Biochemist: The target is a PrcB family protease complex subunit from Flavobacterium, possibly a single domain of it.

Target sequence: MKQIITILSILLLLTSCSNDEQEETAVTFSVIAQDDQFNGDYNNPKINLVINNEAEWNTLKEKMSSYSVSTLKETEIDFTKYQIIAVFDEIRMSSGYSIEVTKVAENEHNRFVQIENFNPGGLSSIITQPFQIIKVSRSAKTVVFQQ

Starting nanobody: QVQLVESGGGPVEAGGSLRLSCAASGRTSSIGVMAWFRQAPGKEREFLSVLIRLLGTTSIADSVKGRFTMSRDPAKITVYLQMNGLKPEDTAVYYCAADTEYTYEGSEQPGTYEDWGQGTQVTVSS

The two are predicted to dock like this:
Amino acid sequence: MKQIITILSILLLLTSCSNDEQEETAVTFSVIAQDDQFNGDYNNPKINLVINNEAEWNTLKEKMSSYSVSTLKETEIDFTKYQIIAVFDEIRMSSGYSIEVTKVAENEHNRFVQIENFNPGGLSSIITQPFQIIKVSRSAKTVVFQQ
Amino acid sequence: QVQLVESGGGPVEAGGSLRLSCAASGRTSSIGVMAWFRQAPGKEREFLSVLIRLLGTTSIADSVKGRFTMSRDPAKITVYLQMNGLKPEDTAVYYCAADTEYTYEGSEQPGTYEDWGQGTQVTVSS
């Protein structure tokens, strides 16, 4: 009796958490660039950006080196249909680091962007800044980064 | 740990100018954006301007556009707020804030900023 009641209470708590997850919908995205050579500025910060217009997108492209621009799978974005999410790691003292968006999901208020850092350490002692740029459907929801 | 220190406040007569500075120290690699806010007595914190470090771009609130400009020291993690044509209504404590994330909507909200300075008082007499 007491153990059954405890198990039922735990299950009710788990279903309450599941109800919050039932409101979340997966959002598909495409990777536009992923690399570790952005522009060679060793003073760049770690930053996560949401880009919703062409002017901000053009400013980002102007900061990219000719090499990093060449990694873009798309250079022209229709911001009436899409937004750009760009995630930048801190400056690293070696190769082998990467950063990526692993999941995008949303509820009625927020769009959640899950970011993962891969940090096995590199084989060469070069200065890098891992980054990833993704394209996702346009949304007015508040973007919340989870890292 | 990030530390932000504002300076350059003080008394000034209406029509005058002041230049505020905010120096960042500590773990500055985590400072992606820096912003200026102000808080007048009895009011909520008001957004004034933001710098996005990666892009080198600034945005300024409509309420002070044309009078206030934000700039940075390219050699240091220091931002400035140049305030011209000061009015008694500009009397407030001016705060520097920093964060790792930029969205247009979030940049104007004080609650999105992780790090804050102690503020510097600006008092504009008529």

Numbering runs sequentially along each chain, without an antibody scheme. How does the nanobody sit?

Structural biologist: Every structure and outcome here is computed, and none has been confirmed by experiment. CDR3 runs along a target strand, with Thr100 and Tyr102 making backbone hydrogen bonds to target Asn48 and Val50. In CDR2, Leu54 nestles among target Phe38, Asn44, Ile47 and Phe88, while Leu55 rests on a helix. CDR1 adds a backbone bond.

Biochemist: The first step is p.Ser29Trp/p.Tyr102Trp. Ser29 makes that CDR1 bond, to target Lys46, and Tyr102 pairs with the strand and lies against target Leu49. Is this likely to be stickier?

Structural biologist: No, likely far less sticky. No reliable pose emerges. Either tryptophan may be too bulky where the backbones meet.

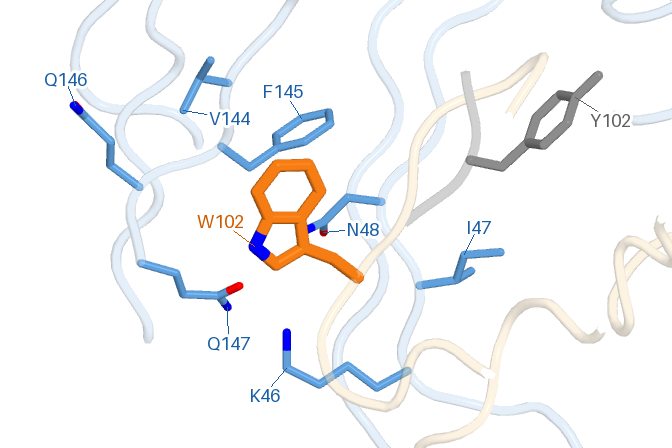
The p.Tyr102Trp edit overlaid on the earlier pose near target Asn48 and Phe145, with the old side chain gray, the new orange and target residues blue. Each close-up shows one of several predicted models, with close polar atoms joined by dashes; the description keeps to bonds found in a majority of the models.

Biochemist: In p.Thr100Arg/p.Glu105Gln, Thr100 bonds to target Asn48, and Glu105 grazes target Asn52. Does this sacrifice binding strength?

Structural biologist: Yes, a great deal of predicted strength. Arg100 loses the backbone bond and only brushes target Lys46, while Gln105 skims target Ala140 through Val143. The strand pairing has probably slipped.

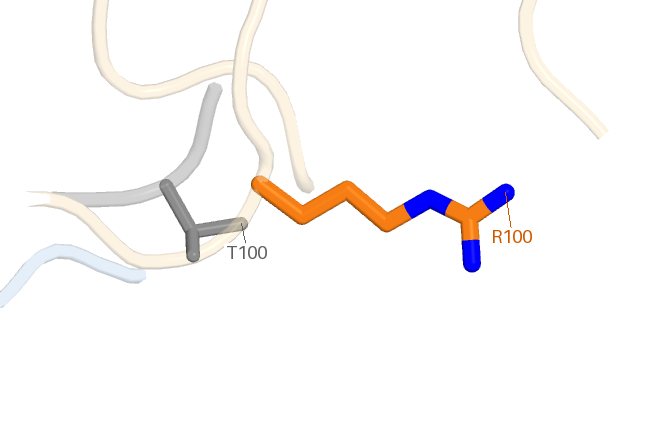
The p.Thr100Arg edit, with no target residue near enough to draw.

Biochemist: I need something at least as good as the start. Does p.Arg27Phe/p.Leu54Phe clear that bar? Arg27 hardly reaches target Glu90, and Leu54 occupies the pocket by target Phe38 and Phe88.

Structural biologist: No, it is predicted to fall far short, with no trustworthy pose. Phenylalanine might crowd the pocket, though either edit could be responsible.

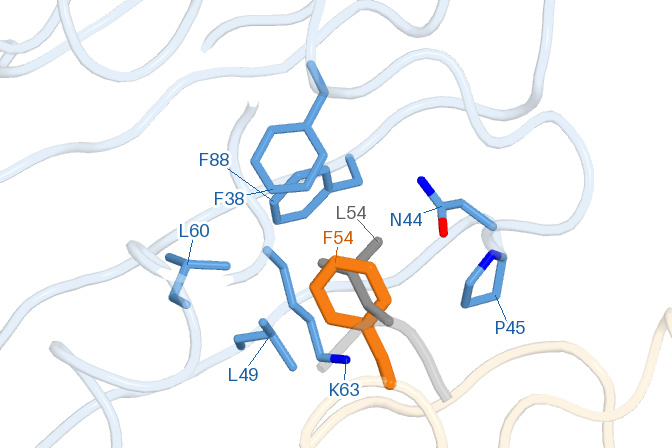
The p.Leu54Phe edit among target Phe38, Leu60 and Phe88.

Biochemist: Glu101 lies on target Phe145, and Thr103 on target Val50. Would p.Glu101Val/p.Thr103Asp be a step backward?

Structural biologist: No, a predicted step forward, and it becomes the best design so far. Both residues keep their partners. Valine favors strands and plausibly suits an aromatic neighbor better than charged glutamate, but the credit belongs to the pair.

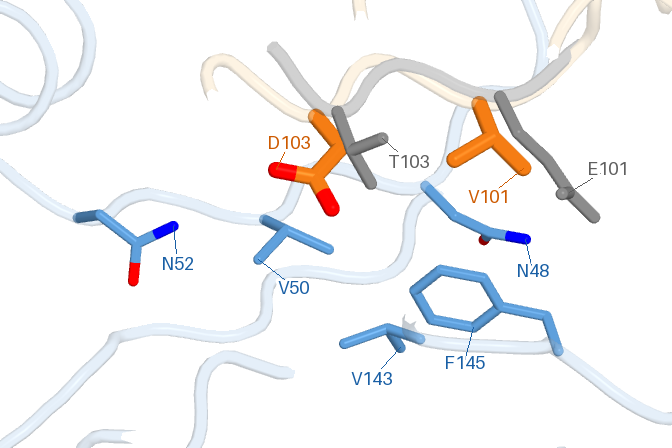
The p.Glu101Val/p.Thr103Asp edits beside target Val50 and Phe145.

Biochemist: Building on that, is p.Ile52Met/p.Asp103Phe likely to be stickier? Ile52 lightly touches target Ile47 and Leu49, and Asp103 rests on target Val50.

Structural biologist: No, likely much less sticky, and its placement is uncertain. The large ring might hinder strand pairing, or methionine might unsettle CDR2.

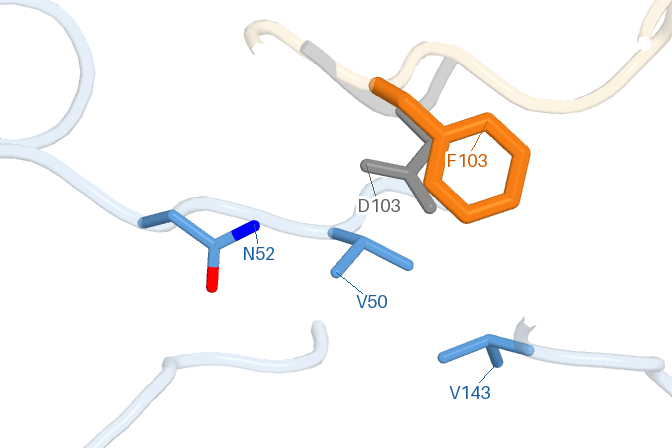
The p.Asp103Phe edit near target Val50, Asn52 and Val143.

Biochemist: Does p.Ile52Val/p.Tyr104Ser sacrifice strength? Ile52 has those same light contacts, and Tyr104 just reaches target Val50 and Glu56.

Structural biologist: No, predicted strength improves, making this the best design so far. Val52 touches what isoleucine did. Ser104 makes a backbone bond with target Val50 and bonds to both backbone and side chain of target Asn52. Thr57 now meets target Thr59, and Tyr102 target Glu56. A small residue probably lets the strand pairing extend, though valine may contribute.

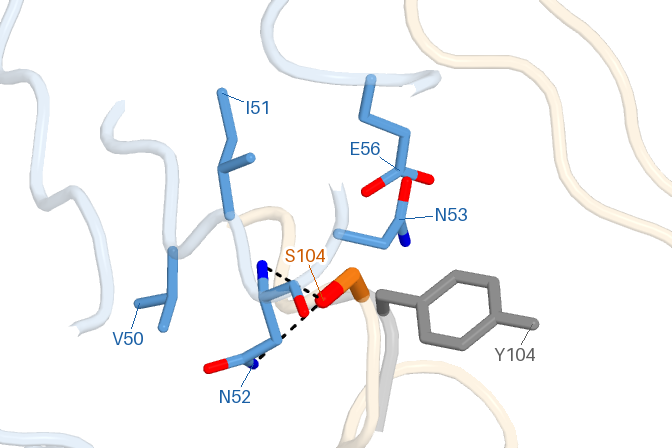
The p.Tyr104Ser edit beside target Val50, Asn52 and Glu56.

Biochemist: Does p.Leu55Gln/p.Asp103Trp at least match that design? Leu55 sits against target Thr59 and Leu60, and Asp103 against target Val50.

Structural biologist: No, it is expected to fall far short, and no dependable pose is found. Losing a hydrophobic helix contact or again putting a big ring at 103 could explain it.

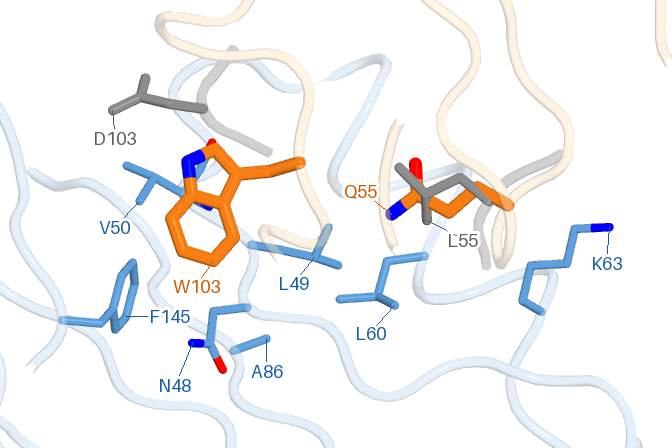
The p.Leu55Gln/p.Asp103Trp edits overlaid on the earlier pose, near target Val50, Leu60 and Phe145.

Biochemist: Would p.Gly32Ser/p.Ser104Asn be a setback? Gly32 skims target Pro45 through Ile47, and Ser104 bonds to target Val50 and Asn52.

Structural biologist: Yes, modelled binding worsens. Ser32 gains packing and a bond to the backbone of target Lys46, but Asn104 trades serine's hydrogen bonds for contact with target Glu56. Those bonds probably outweigh the gains.

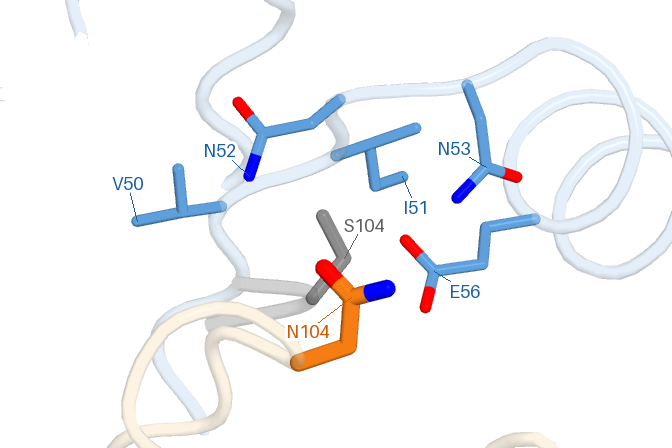
The p.Ser104Asn edit near target Val50, Asn52 and Glu56.

Biochemist: Is p.Ser30Asn/p.Glu105Arg likely to be stickier? Ser30 grazes target Lys46. Glu105 now lies on target Asn52 and forms a salt bridge with target Arg138.

Structural biologist: No, likely unchanged, so it isn't kept. Asn30 stays peripheral. Arg105 loses the salt bridge but bonds to the backbone of target Ser139 and Lys141, which may compensate.

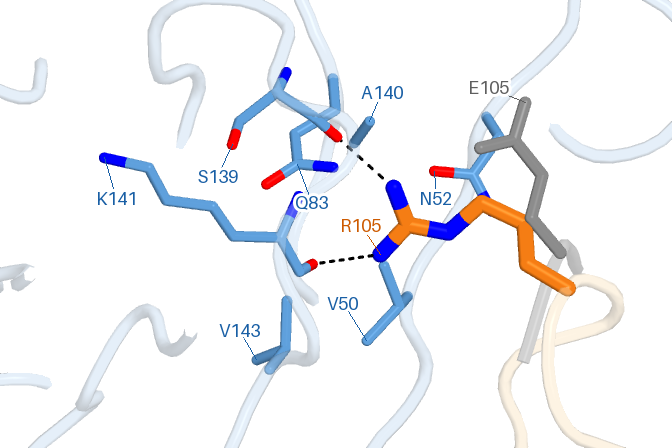
The p.Glu105Arg edit near target Asn52, Ser139 and Lys141.

Biochemist: Does p.Leu54Val/p.Ser104Pro give up strength? Leu54 fills its pocket, and Ser104 bonds along the target strand.

Structural biologist: Yes, predicted strength drops. Val54 touches target Ile47 and Leu49 but misses both pocket phenylalanines. Pro104, lacking a backbone NH and a hydroxyl, merely leans on target Val50 and Asn52, and the Glu105 salt bridge disappears. Both edits plausibly cost something.

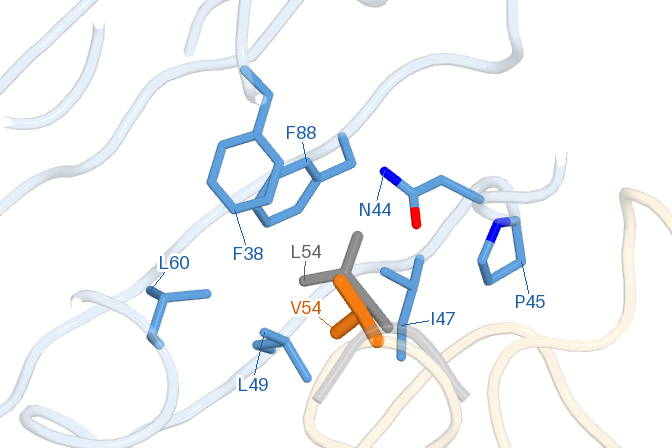
The p.Leu54Val edit among target Phe38, Ile47, Leu49 and Phe88.

Biochemist: Does p.Leu54Phe/p.Thr57Tyr hold level with the best design so far? Leu54 is in the pocket, and Thr57 touches target Thr59.

Structural biologist: No, the prediction puts it far below. Phe54 keeps leucine's partners and adds target Pro45, while Tyr57 leaves target Thr59 and only brushes target Glu56. These contacts hardly explain so large a loss.

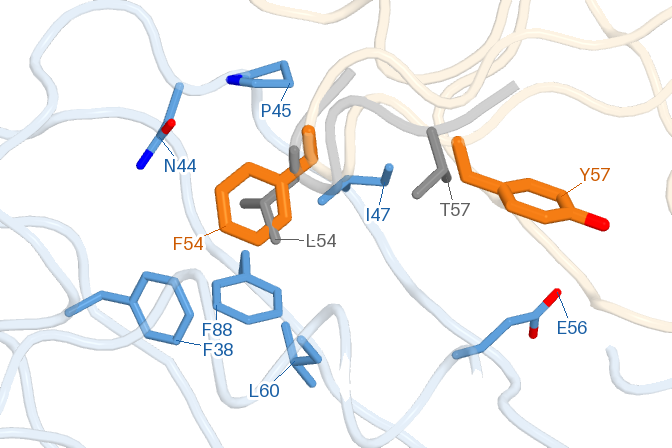
The p.Leu54Phe/p.Thr57Tyr edits near target Phe38, Glu56 and Phe88.

Biochemist: Would p.Gly32Tyr/p.Leu55Ser be a step backward? Gly32 lies near target Pro45 through Ile47, and Leu55 covers target Thr59 and Leu60.

Structural biologist: Yes, predicted binding worsens sharply, without a convincing pose. Tyrosine may not fit in glycine's space, and serine probably cannot replace leucine's hydrophobic surface.

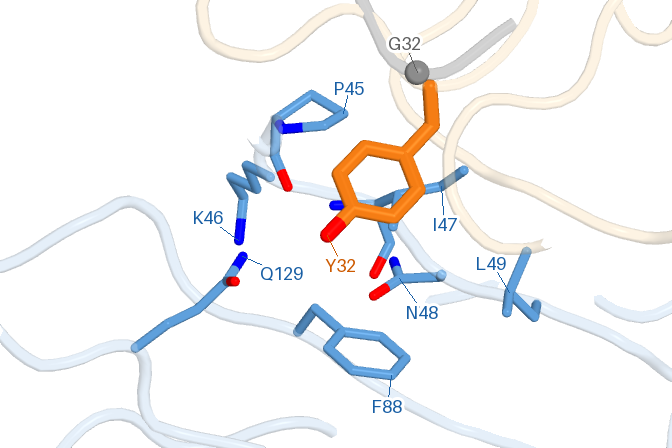
The p.Gly32Tyr edit overlaid on the earlier pose, near target Pro45, Lys46 and Ile47.

Biochemist: Is p.Leu54Phe/p.Glu105Gln likely to stick better? Leu54 holds the pocket, and Glu105 pairs with target Arg138.

Structural biologist: No, likely less well. Phe54 adds target Pro45 and Leu60, and Gln105 swaps the salt bridge for bonds to target Asn52 and Ser139. Since the Arg105 variant managed without that bridge, I suspect the phenylalanine.

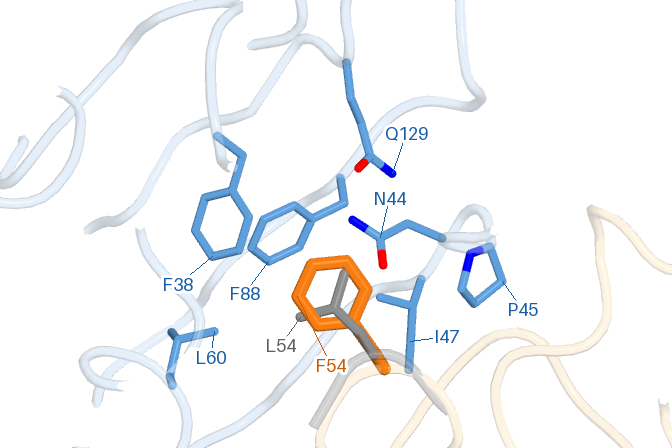
The p.Leu54Phe edit among target Phe38, Pro45, Leu60 and Phe88.

Biochemist: Does p.Leu54Phe/p.Ser104Arg cost strength? Again Leu54 starts in the pocket, and Ser104 bonds to target Val50 and Asn52.

Structural biologist: Yes, computed strength falls. Phe54 packs as in the previous step. Arg104 loses serine's bonds and scarcely reaches target Glu56, while Glu105 loses its partners. The long side chain probably lifts this end of CDR3 away.

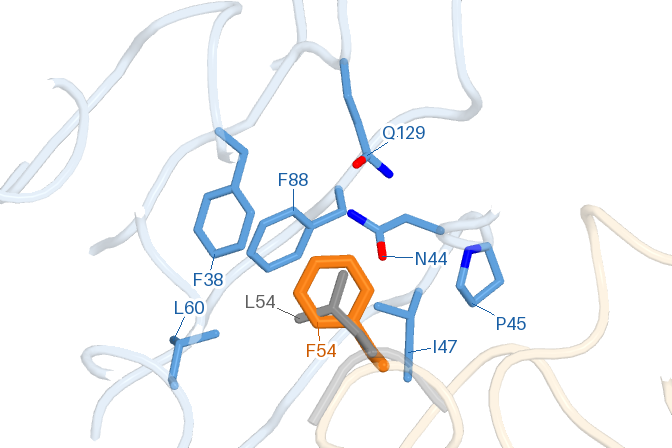
The p.Leu54Phe edit beside target Phe38, Ile47 and Phe88.

Biochemist: Does p.Arg53Lys/p.Leu54Glu clear the bar? Arg53, beside the pocket leucine, lies on target Pro45 and bonds to the backbone of target Asn43.

Structural biologist: No, it is predicted to fall short. Lys53 finds a salt bridge with target Asp41, but Glu54 makes only glancing contacts. A charge is probably unwelcome in this largely hydrophobic pocket.

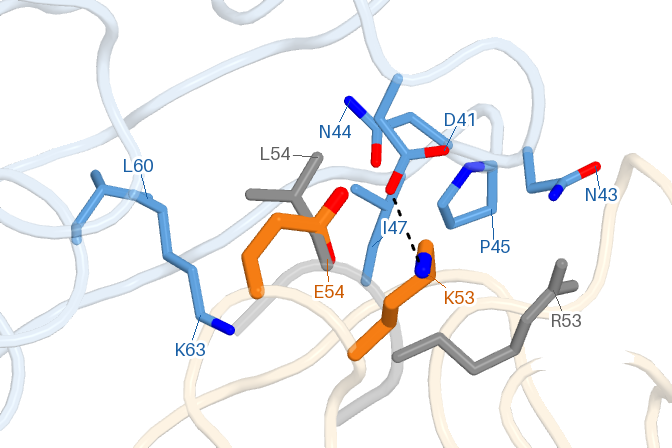
The p.Arg53Lys/p.Leu54Glu edits near target Asp41, Asn44 and Ile47.

Biochemist: With the same two residues and their contacts at stake, would p.Arg53Lys/p.Leu54Pro be a step backward?

Structural biologist: Yes, a large one in the prediction. Lys53 only grazes target Asn43 and Pro45, and Pro54 rests on target Pro45 and Ile47 alone. With lysine in both variants, proline looks more damaging than glutamate, perhaps by reshaping the loop.

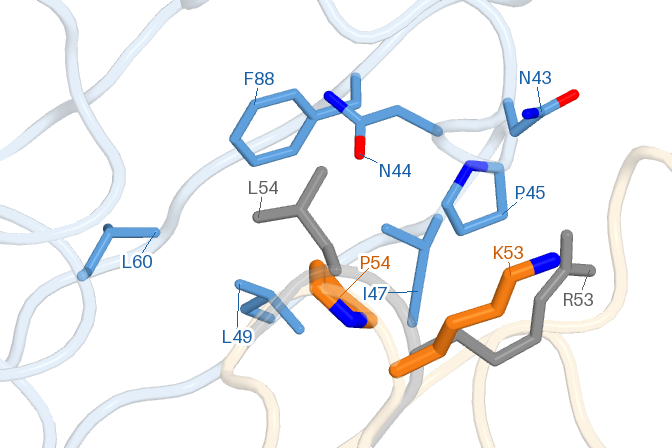
The p.Arg53Lys/p.Leu54Pro edits near target Asn43, Pro45 and Ile47.

Biochemist: Is p.Leu54Tyr/p.Tyr102Phe likely to be stickier? Besides Leu54's pocket contacts, it involves Tyr102, which pairs with the strand and hydrogen-bonds to target Glu56.

Structural biologist: No, likely far less sticky. Tyr54 leaves target Phe38 and Ile47, bonding to target Asn39 and reaching target Leu60 and Lys63. Phe102 keeps the pairing but loses the Glu56 bond, and Ser29 lets go of target Lys46. The larger ring at 54 may displace the binder.

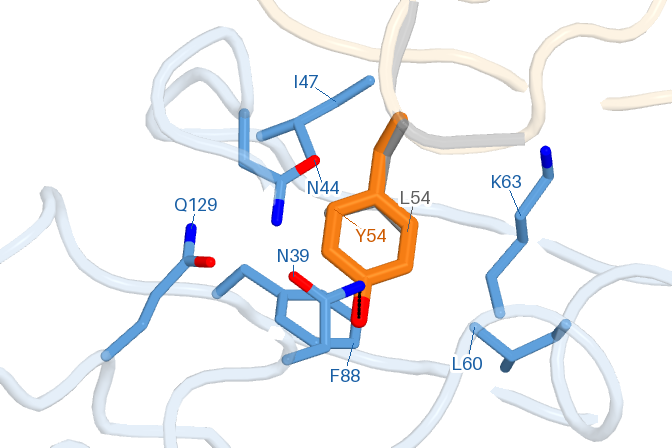
The p.Leu54Tyr edit among target Asn39, Leu60, Lys63 and Phe88.

Biochemist: Does p.Ser30Tyr/p.Asp103His sacrifice strength? Ser30 brushes target Lys46, and Asp103 rests on target Val50.

Structural biologist: No, predicted strength is preserved, though the edits aren't kept. Tyr30 lies against target Lys46, His103 shifts to target Val143, and Ser104 exchanges one hydrogen bond for another. The gains and losses seem to cancel.

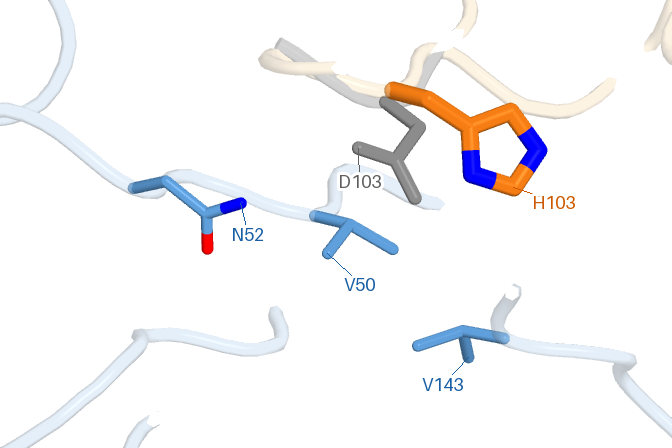
The p.Asp103His edit near target Val50, Asn52 and Val143.

Biochemist: Which design comes out best overall?

Structural biologist: The one carrying p.Ile52Val/p.Glu101Val/p.Thr103Asp/p.Tyr104Ser. It is predicted to bind far better than the start, with a confidently modelled interface.

Final sequence: QVQLVESGGGPVEAGGSLRLSCAASGRTSSIGVMAWFRQAPGKEREFLSVLVRLLGTTSIADSVKGRFTMSRDPAKITVYLQMNGLKPEDTAVYYCAADTVYDSEGSEQPGTYEDWGQGTQVTVSS

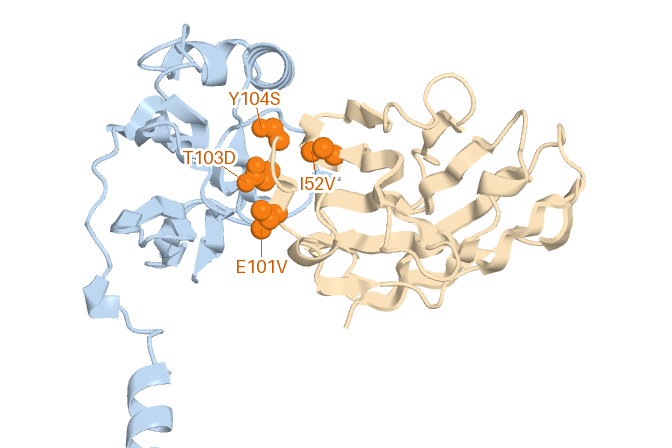
The final complex, with the target pale blue, the binder pale orange and side chains that differ from the start as orange spheres.

Biochemist: So what does this target want from a binder?

Structural biologist: The predictions favor a CDR3 that pairs with the target's Asn48 to Val50 strand through Thr100, Tyr102 and a small, hydrogen-bonding Ser104, which also reaches target Asn52. They favor valine at 101 against target Phe145, and a modest polar side chain at 103. In CDR2, they favor leucine at 54 for the pocket by target Phe38 and Phe88, leucine at 55 for the helix, and Arg53 and Val52 alongside. Position 30 seems tolerant, and 105 accepts glutamate or arginine.

Every variant replacing Leu54, Leu55 or Ser104 fares worse, as does every one with phenylalanine or tryptophan at 103. Edits always come in pairs, so individual blame is inferred, but the predictions discourage those changes, along with added bulk where the backbones meet.